Antibody Variants Against Phosphocarrier Protein HPr

The target is phosphocarrier protein HPr from the Terrabacteria group: MKEITVTVVDPVGLHARPATVAVNAASKFKSEVKVSYKGRTVNMKSIMGVMSLGIPTQSEITISCEGDDEDSAVKTIEDVLRAQKVIA

The starting antibody Fv, numbered sequentially along each chain, with H: and L: distinguishing its heavy and light chain residues from the unprefixed target residues: VH: EVQLVESGAEVKKPGSSVKVSCKASGDTFSNYIRSWVRQAPGQGLEWMGGIFPIVDFINYAQKFQGRVTITADESTSTAYMELSSLRSEDTAVYYCARRLTLRLSRNEVTNVMDVWGQGTTVTVSS VL: QSALTQPASVSGSLGQSVTISCTGSSSDVGRGFAVSWYQQHPGKAPNLMIYDTNRASGVSNRFSGSKSGNTASLTISGLQAEDEADYYCSSDLNNDKTVFGGGTKLTVL

Modelled complex:
């Protein structure tokens, strides 16, 4: 398992289009991908799951990847979210 | 009471397309994934795809990619599924369903299809 | 490869118990394998019965769900004639996609 802890900086938080960006990035990998906020965890490949966390801007979140492609998954997800200004 | 009401039965020729509607009432239309599931005569349930209107997030089963188009009209609380290039094996009942997120534990949720439309029979005859 | 495998049919006598299995492949069954169960009577839409190991609202306590490893089971006790239907398991672990098992026809003898 590989994980990172990052800060959401998109003004709307991890909702709407930023949530869709995150879900699409996670969905490209075979690894299990989860996102955690304030002790609650959901499948990051589920738009309904991610939206259910209610993550506001300036929140700290943890993204974890577990599987054969976990190293490339965690790096690519971080790079996409940073490039799209979803995270710091 | 949440209800999903689908459009009426359709008879189509091979090579044509069909567009089935699903009008939702009793919930906030945009807040749920509106899903489509079909069932050929004597066969099992087959998920086709869904749309989450609040974020315009659309997902299709790989089998239908390129032939199915799922849309939503928030002003009428209606979801649509259009299937093109119809073949005889597309003869089926087409259901719409609402997905609901249920919490299993602090760290786990699941999604279910808790409300279903009555089904729309589409017959593709040569 | 997101297949869910169910037996094609099961049968039981009135008042007995039956169990329907649903097995996922190990590549599709991660931690927190959760399967939902739907009942479908002829000519009707499916009806949610079980999500993971919990009964949906209004479902009789004669219906119970369980799981072990990559196998989920639906158990129906005190079989009644109206339990005769098709039963489907489903999973949503793959990117808001849904996969259904092939279905199990329950015959009440």
């Amino acid at each position: 398992m590989k994980e990172i802890t990052v800060t959401v900086v998109d003004p709307v938080g991890l909702h709407a289009r930023p949530a869709t960006v995150a879900v699409n990035a996670a969905s490209k990998f075979k690894s299990e991908v989860k996102v955690s906020y304030k002790g609650r965890t959901v499948n990051m490949k589920s738009i309904m799951g991610v939206m259910s966390l209610g993550i506001p801007t300036q929140s700290e979140i943890t993204i974890s990847c577990e599987g054969d492609d976990e190293d490339s998954a965690v790096k690519t997800i971080e790079d996409v979210l940073r490039a799209q200004k979803v995270i710091a | 009471e949440v209800q999903l009401v689908e459009s009426g039965a359709e008879v189509k020729k091979p090579g044509s397309s069909v567009k089935v509607s699903c009008k939702a009432s009793g919930d906030t239309f945009s807040n749920y994934i509106r899903s489509w599931v079909r069932q050929a005569p004597g066969q099992g349930l087959e998920w086709m795809g869904g749309i989450f209107p609040i974020v315009d997030f659309i997902n299709y089963a790989q089998k239908f990619q390129g032939r199915v188009t799922i849309t939503a009209d928030e002003s009428t609380s209606t979801a649509y599924m259009e299937l093109s290039s119809l073949r005889s094996e597309d003869t089926a009942v087409y259901y719409c369903a609402r997905r609901l997120t249920l919490r299993l534990s602090r760290n786990e949720v699941t999604n279910v299809m808790d409300v279903w439309g009555q089904g729309t029979t589409v017959t593709v005859s040569s | 490869q997101s297949a869910l495998t169910q037996p094609a049919s099961v049968s039981g006598s009135l008042g007995q118990s039956v169990t329907i299995s649903c097995t996922g492949s190990s590549s599709d069954v991660g931690r927190g394998f959760a399967v939902s169960w739907y009942q479908q009577h002829p000519g009707k839409a499916p009806n949610l019965m079980i999500y993971d190991t919990n009964r949906a609202s209004g479902v009789s306590n004669r219906f119970s769900g369980s799981k072990s490893g990559n196998t989920a089971s639906l158990t129906i006790s005190g079989l009644q004639a109206e339990d005769e239907a098709d039963y489907y398991c489903s999973s949503d672990l793959n990117n808001d996609k849904t996969v259904f098992g092939g279905g199990t026809k329950l015959t009440v003898l």

All structures and mutation effects described here come from computational prediction rather than measurement.

Q: What does H:R106T do to the predicted affinity for HPr?

A: Nothing meaningful, so the starting sequence remains the working design. H:Arg106, in CDR-H3, rests against Gly39 of the target, whereas the shorter threonine only grazes Arg40. Neighbouring H:Asn107 also loses its contact with Thr41, apparently at little cost.

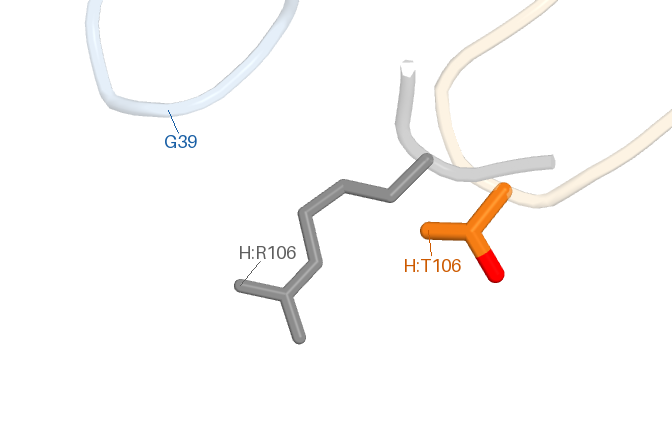
H:R106T beside Gly39, with the old side chain in gray, the new one in orange and the target in blue. Each close-up shows one of several predicted models, with close polar atoms joined by dashes; the text goes by what most predictions agree on, which may be fewer bonds.

Q: Does predicted binding go down after the L:R31Y mutation?

A: No, it stays level, and the mutation is not kept. L:Arg31, in CDR-L1, only brushes Glu32 and Glu66. Tyrosine lies more fully against Glu32, perhaps trading a loose charge attraction for packing of similar value.

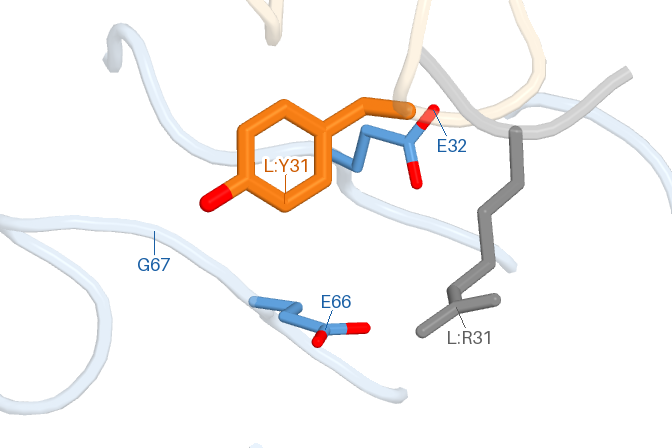
L:R31Y with target Glu32, Glu66 and Gly67.

Q: True or false: H:I33L/L100V/R106E weakens predicted binding.

A: False, it becomes much stronger, and this variant is now the working design. H:Leu33 in CDR-H1 still leans on Met48, and H:Val100 in CDR-H3 still only skims it. H:Glu106 exchanges the Gly39 contact for a salt bridge to Arg40 and a backbone hydrogen bond with Thr41.

Elsewhere, H:Val55 reaches Met51, H:Arg99 reaches Met48 and H:Thr101 reaches Ser52, while H:Phe57 leaves Val23 and H:Asn107 stops packing against Thr41. Better charge pairing or a closer fit could be responsible, but this trial cannot separate the three mutations.

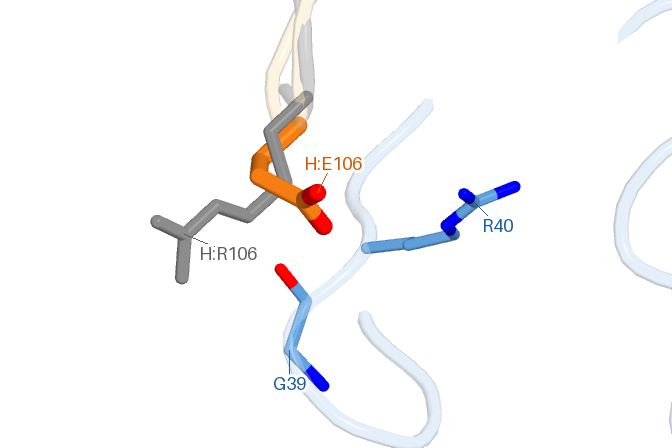
H:R106E with target Gly39 and Arg40.

Q: Can I order H:V100W/V109I with L:N95S without worrying about losing binding?

A: No, predicted binding drops sharply, and none is kept. In the working design, H:Val100 lies at the edge of Met48, H:Val109 sits against Val42, and L:Asn95 lightly touches Ser27 and Lys45. The variant cannot be placed reliably on HPr, so its contacts are unknown. Crowding by tryptophan is plausible, but any of the mutations could contribute.

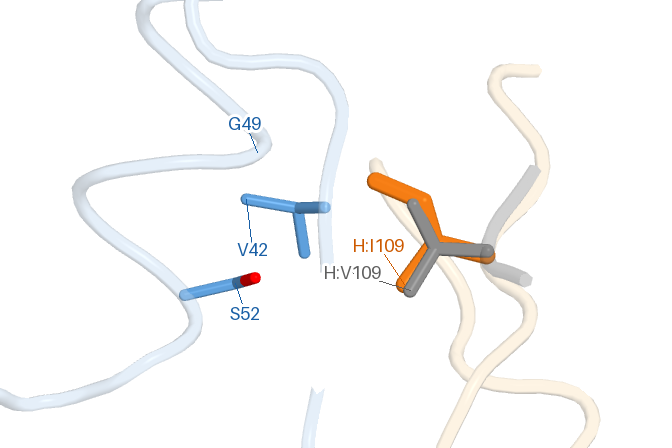
H:V109I with target Val42, Gly49 and Ser52.

Q: What does H:V55D/R103E with L:N94I do to the predicted affinity?

A: It lowers it greatly, and the working design stands. Beforehand, H:Val55 nestles among Ala16, Ile47 and Met51, H:Arg103 lies against the similarly charged Arg40, and L:Asn94 hydrogen bonds to Asn43. No dependable structure emerges for the variant. Glutamate near Arg40 looks sensible, but placing aspartate among nonpolar groups or removing the Asn43 bond may outweigh any benefit.

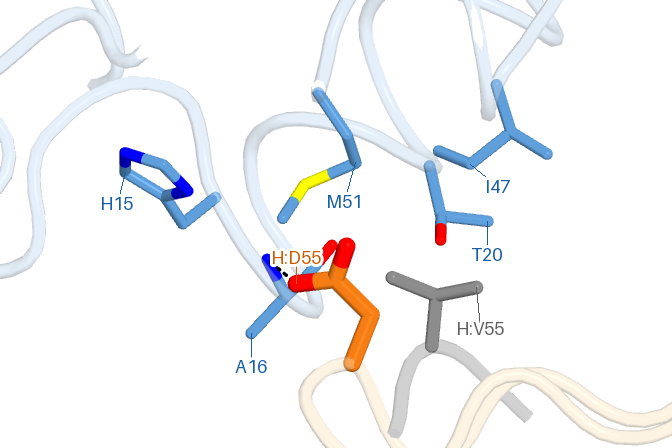
H:V55D with target Ala16, Thr20, Ile47 and Met51.

Q: After L:N95Y, does the modelled binding go down?

A: Yes, a long way, so asparagine stays. L:Asn95, in CDR-L3, makes only glancing contact with Ser27 and Lys45, yet with tyrosine the binding arrangement becomes uncertain. The ring may be too large here, or the loop may need asparagine to hold its shape.

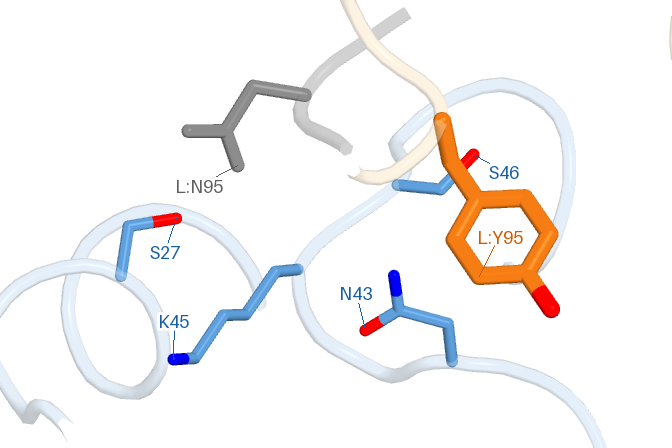
L:N95Y overlaid on the working design's pose, with target Ser27, Asn43, Lys45 and Ser46.

Q: True or false: H:E106S makes the antibody a weaker predicted binder.

A: False; its predicted binding hardly shifts, and the working design retains glutamate. Serine gives up the Arg40 salt bridge and has no lasting target contact. H:Asn107 takes over the backbone bond with Thr41 in place of its earlier hydrogen bond there, and L:Arg31 meets Glu32. The salt bridge thus seems dispensable and is unlikely to explain the triple mutation's gain alone.

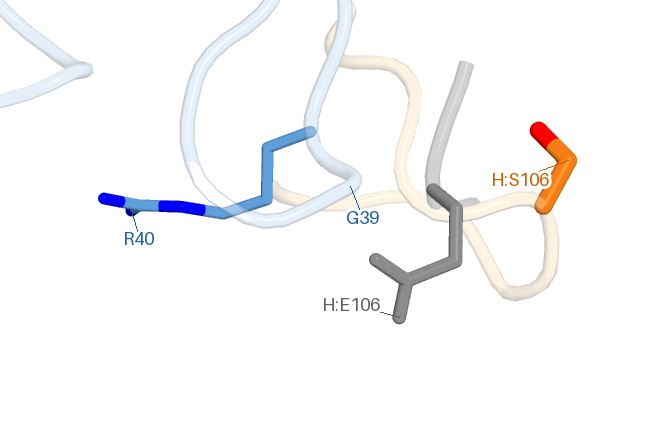
H:E106S with target Gly39 and Arg40.

Q: Can I order H:F52L and expect to keep binding?

A: No, binding is predicted to drop, so phenylalanine stays. H:Phe52, in CDR-H2, spans Ile47, Met48 and Met51 on a target helix, while leucine misses Met51. H:Val55 also loses Ile47 and Met51, and H:Arg99 loses Met48. The broad ring probably covers this hydrophobic patch better and helps seat the surrounding residues.

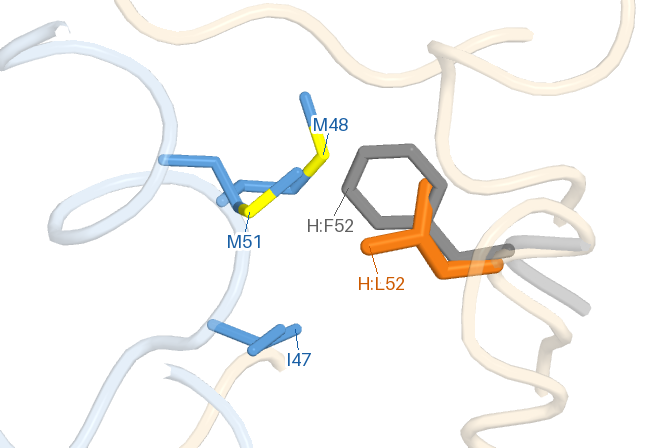
H:F52L with target Ile47, Met48 and Met51.

Q: What does L:N95D do to the computed affinity?

A: It lowers it steeply, and the mutation is dropped. Aspartate presses against Lys45, which asparagine only brushed, and that might look favorable. However, H:Val55 loses Met51, and H:Glu106 and H:Asn107 lose their hydrogen bonds with Thr41. The new charge may shift how the antibody sits, though the local contacts do not explain so large a loss.

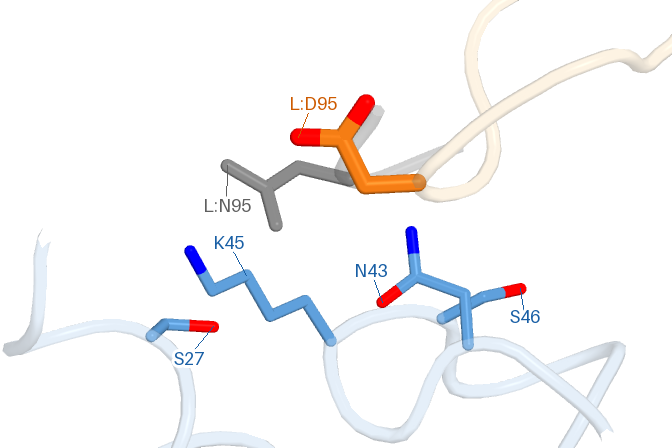
L:N95D with target Ser27, Asn43, Lys45 and Ser46.

Q: Does predicted binding fall after L:N94D?

A: No, it rises instead, and the mutation joins the working design. Aspartate at this CDR-L3 position preserves asparagine's hydrogen bond to Asn43 and adds packing and a salt bridge with Lys45. L:Asn95 also gains a hydrogen bond to the Lys45 backbone. A negative charge seems well placed here, although it was costly just one residue along.

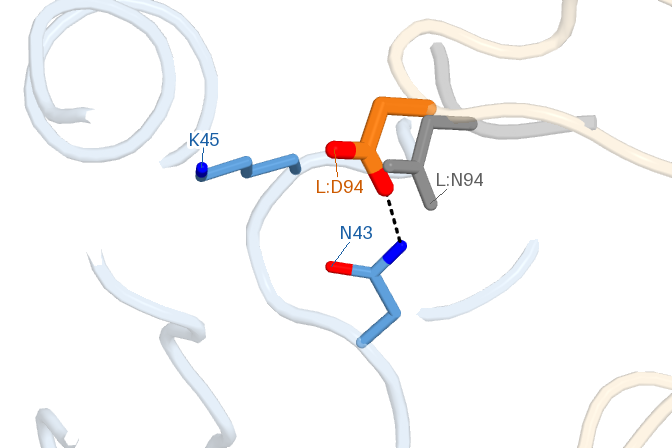
L:N94D with target Asn43 and Lys45.

Q: True or false: L:D94S weakens the modelled binding.

A: True, it becomes far weaker, so aspartate stays. Serine loses the interactions with Lys45 and only grazes Asn43, while L:Asn95 loses its newly gained bond to the Lys45 backbone. Serine is probably too short to bond with Asn43 as asparagine and aspartate do, and it offers the lysine no charge.

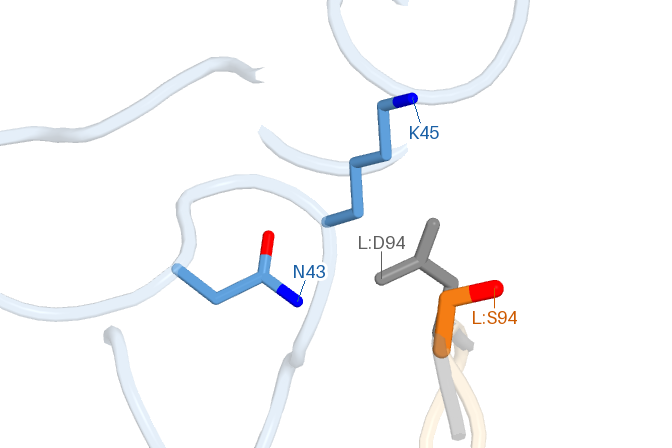
L:D94S with target Asn43 and Lys45.

Q: Can I order H:N111Y without worrying about losing binding?

A: Yes, on the prediction: binding is expected to improve, and the mutation is carried forward. H:Asn111, in CDR-H3, touches only Met48. Tyrosine lies across Ser46, Met48 and Gly49, and hydrogen bonds to Ser46 and the Gly49 backbone. A ring tipped with a hydroxyl seems to suit the start of this helix, where nonpolar surface and polar groups sit together.

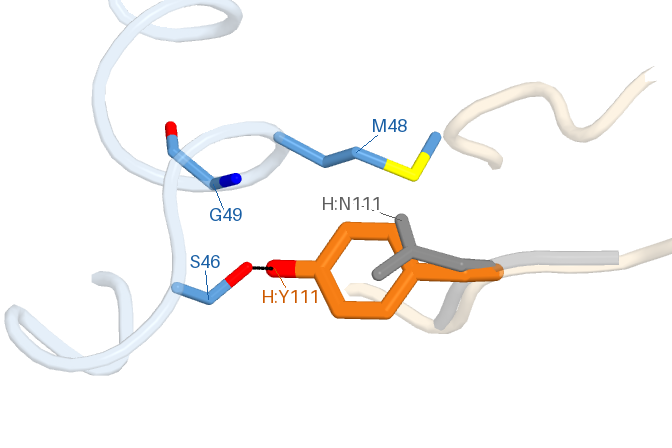
H:N111Y with target Ser46, Met48 and Gly49.

Q: What does H:F57W do to the predicted affinity?

A: It holds steady, and the working design keeps phenylalanine. H:Phe57, in CDR-H2, contacts Ile47, and tryptophan extends that reach to Thr20, Val23 and Asn24. L:Arg31 also forms a salt bridge with Glu32. The contacts do not explain why this wider footprint brings no gain.

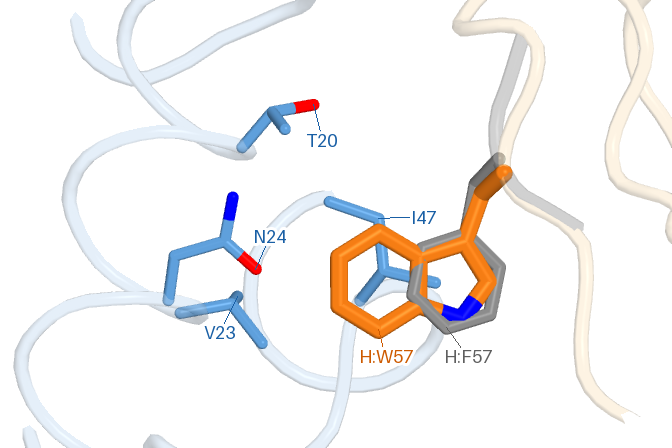
H:F57W with target Thr20, Val23, Asn24 and Ile47.

Q: After H:Y111I, does the computed binding go down?

A: Yes, it does, so tyrosine stays. Isoleucine, like the earlier asparagine, reaches only Met48, giving up the packing and hydrogen bonds at Ser46 and Gly49. CDR-H3 also loses its bonds with Thr41 and the contact between H:Arg103 and Arg40. Hydrophobicity alone apparently cannot replace tyrosine's length and hydroxyl.

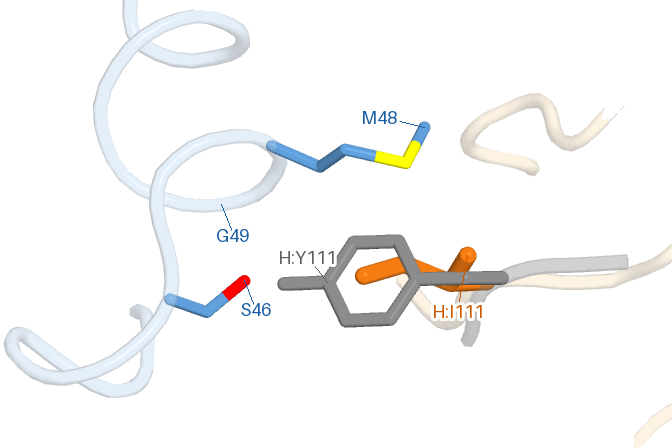
H:Y111I with target Ser46, Met48 and Gly49.

Q: True or false: H:R99N weakens predicted binding.

A: False; it changes little, and the mutation is not adopted. Arginine and asparagine both rest against Met48 from this CDR-H3 position. That contact seems to need neither a positive charge nor a long side chain.

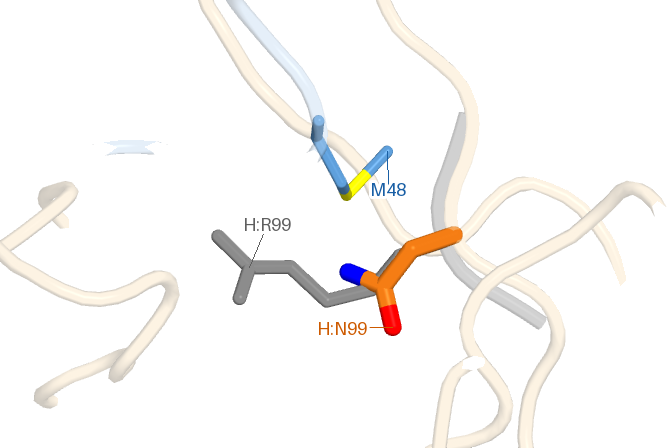
H:R99N with target Met48.

Q: Can I order H:L104V and expect binding to hold?

A: No, predicted binding drops, and leucine is retained. Neither side chain touches HPr consistently, but further along CDR-H3, H:Glu106 and H:Asn107 lose their bonds with Thr41, and H:Val109 leaves Val42. Valine branches close to the backbone and may alter the loop shape that presents those residues.

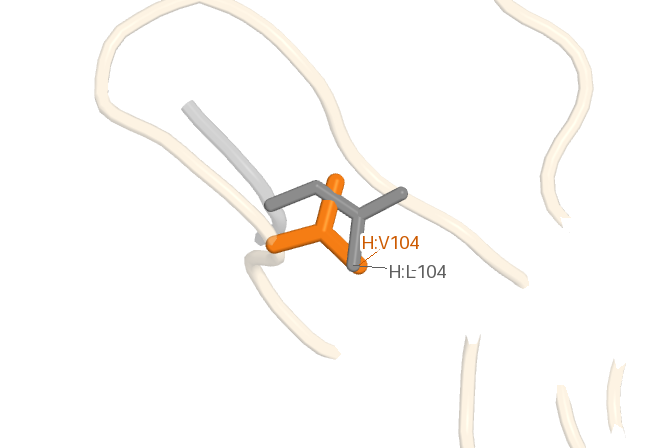
H:L104V, with no target residue near enough to be drawn.

Q: What does L:D96F do to the predicted affinity?

A: It lowers it severely, and the working design is unchanged. L:Asp96, in CDR-L3, fits against Ser46, Ile47 and Met48, hydrogen bonding to the serine and to the backbone of the other two. This resembles an aspartate capping the exposed amide groups at the start of a helix. Phenylalanine cannot make those bonds and adds bulk, a likely explanation, although the variant yields no trustworthy complex to inspect.

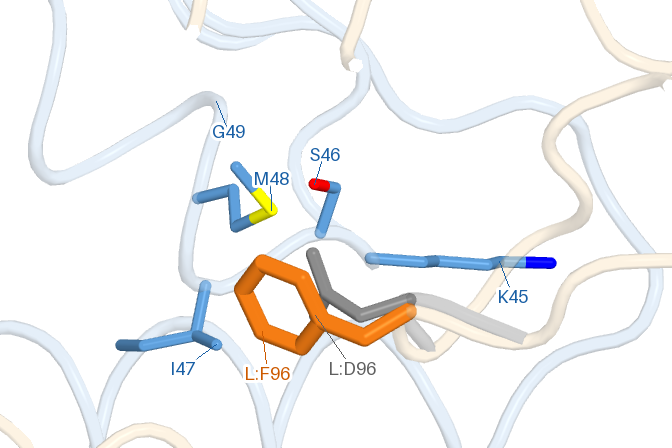
L:D96F overlaid on the working design's pose, with target Lys45 through Gly49.

Q: With L:Asp94 and H:Tyr111 now present, does predicted binding go down after L:N95D?

A: Yes, it goes down here too, and asparagine stays. L:Asn95 now hydrogen bonds to Ser27 and the Lys45 backbone, whereas aspartate makes only faint contact with Lys45. L:Asp94 also loses its salt bridge. Both aspartate trials are consistent with a need for a neutral side chain that can donate a hydrogen bond.

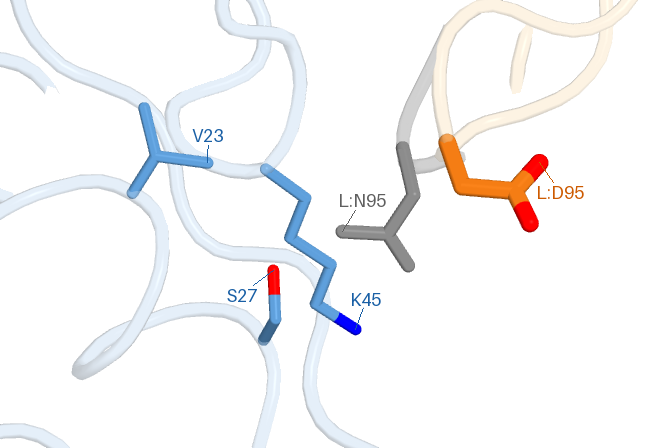
L:N95D with target Val23, Ser27 and Lys45.

The best design of the series carries H:I33L/L100V/R106E/N111Y and L:N94D, has a confidently modelled interface, and is predicted to bind far better than the start: VH: EVQLVESGAEVKKPGSSVKVSCKASGDTFSNYLRSWVRQAPGQGLEWMGGIFPIVDFINYAQKFQGRVTITADESTSTAYMELSSLRSEDTAVYYCARRVTLRLSENEVTYVMDVWGQGTTVTVSS VL: QSALTQPASVSGSLGQSVTISCTGSSSDVGRGFAVSWYQQHPGKAPNLMIYDTNRASGVSNRFSGSKSGNTASLTISGLQAEDEADYYCSSDLDNDKTVFGGGTKLTVL

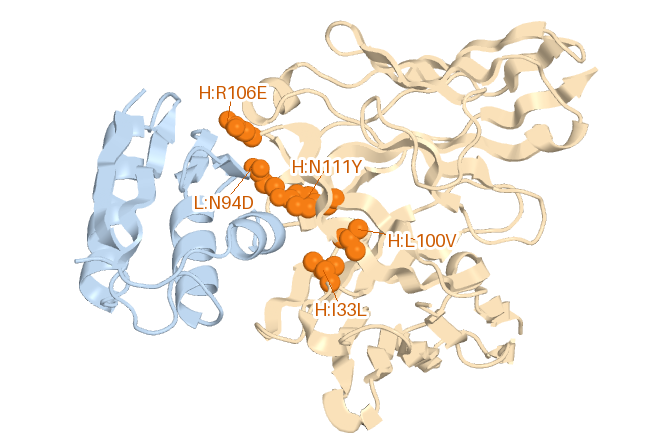
The whole final complex, with HPr in pale blue, the antibody in pale orange and side chains that differ from the start as orange spheres.

The predictions favor a binder that covers the hydrophobic patch of Ile47, Met48 and Met51 while satisfying the polar groups beside it. Aromatic H:Phe52 suits that patch, accompanied by nonpolar H:Leu33, H:Val55 and H:Phe57. H:Tyr111 supplies both a ring and a hydroxyl for Ser46 and Gly49. In CDR-L3, the favored pattern is acidic, neutral, acidic: L:Asp94 for Asn43 and Lys45, L:Asn95 for Ser27 and the Lys45 backbone, and L:Asp96 for Ser46 and the start of the helix.

Positions H:57, H:99, H:106 and L:31 tolerate the alternatives tried singly, so an extra contact or salt bridge need not improve predicted binding. The predictions disfavor replacing the rings at H:52 or H:111 with aliphatic side chains, shortening L:94, making L:95 acidic, or putting an aromatic ring at L:95 or L:96. They also favor keeping H:Leu104, which may help hold CDR-H3 against Thr41 and Val42 without steadily touching the target itself.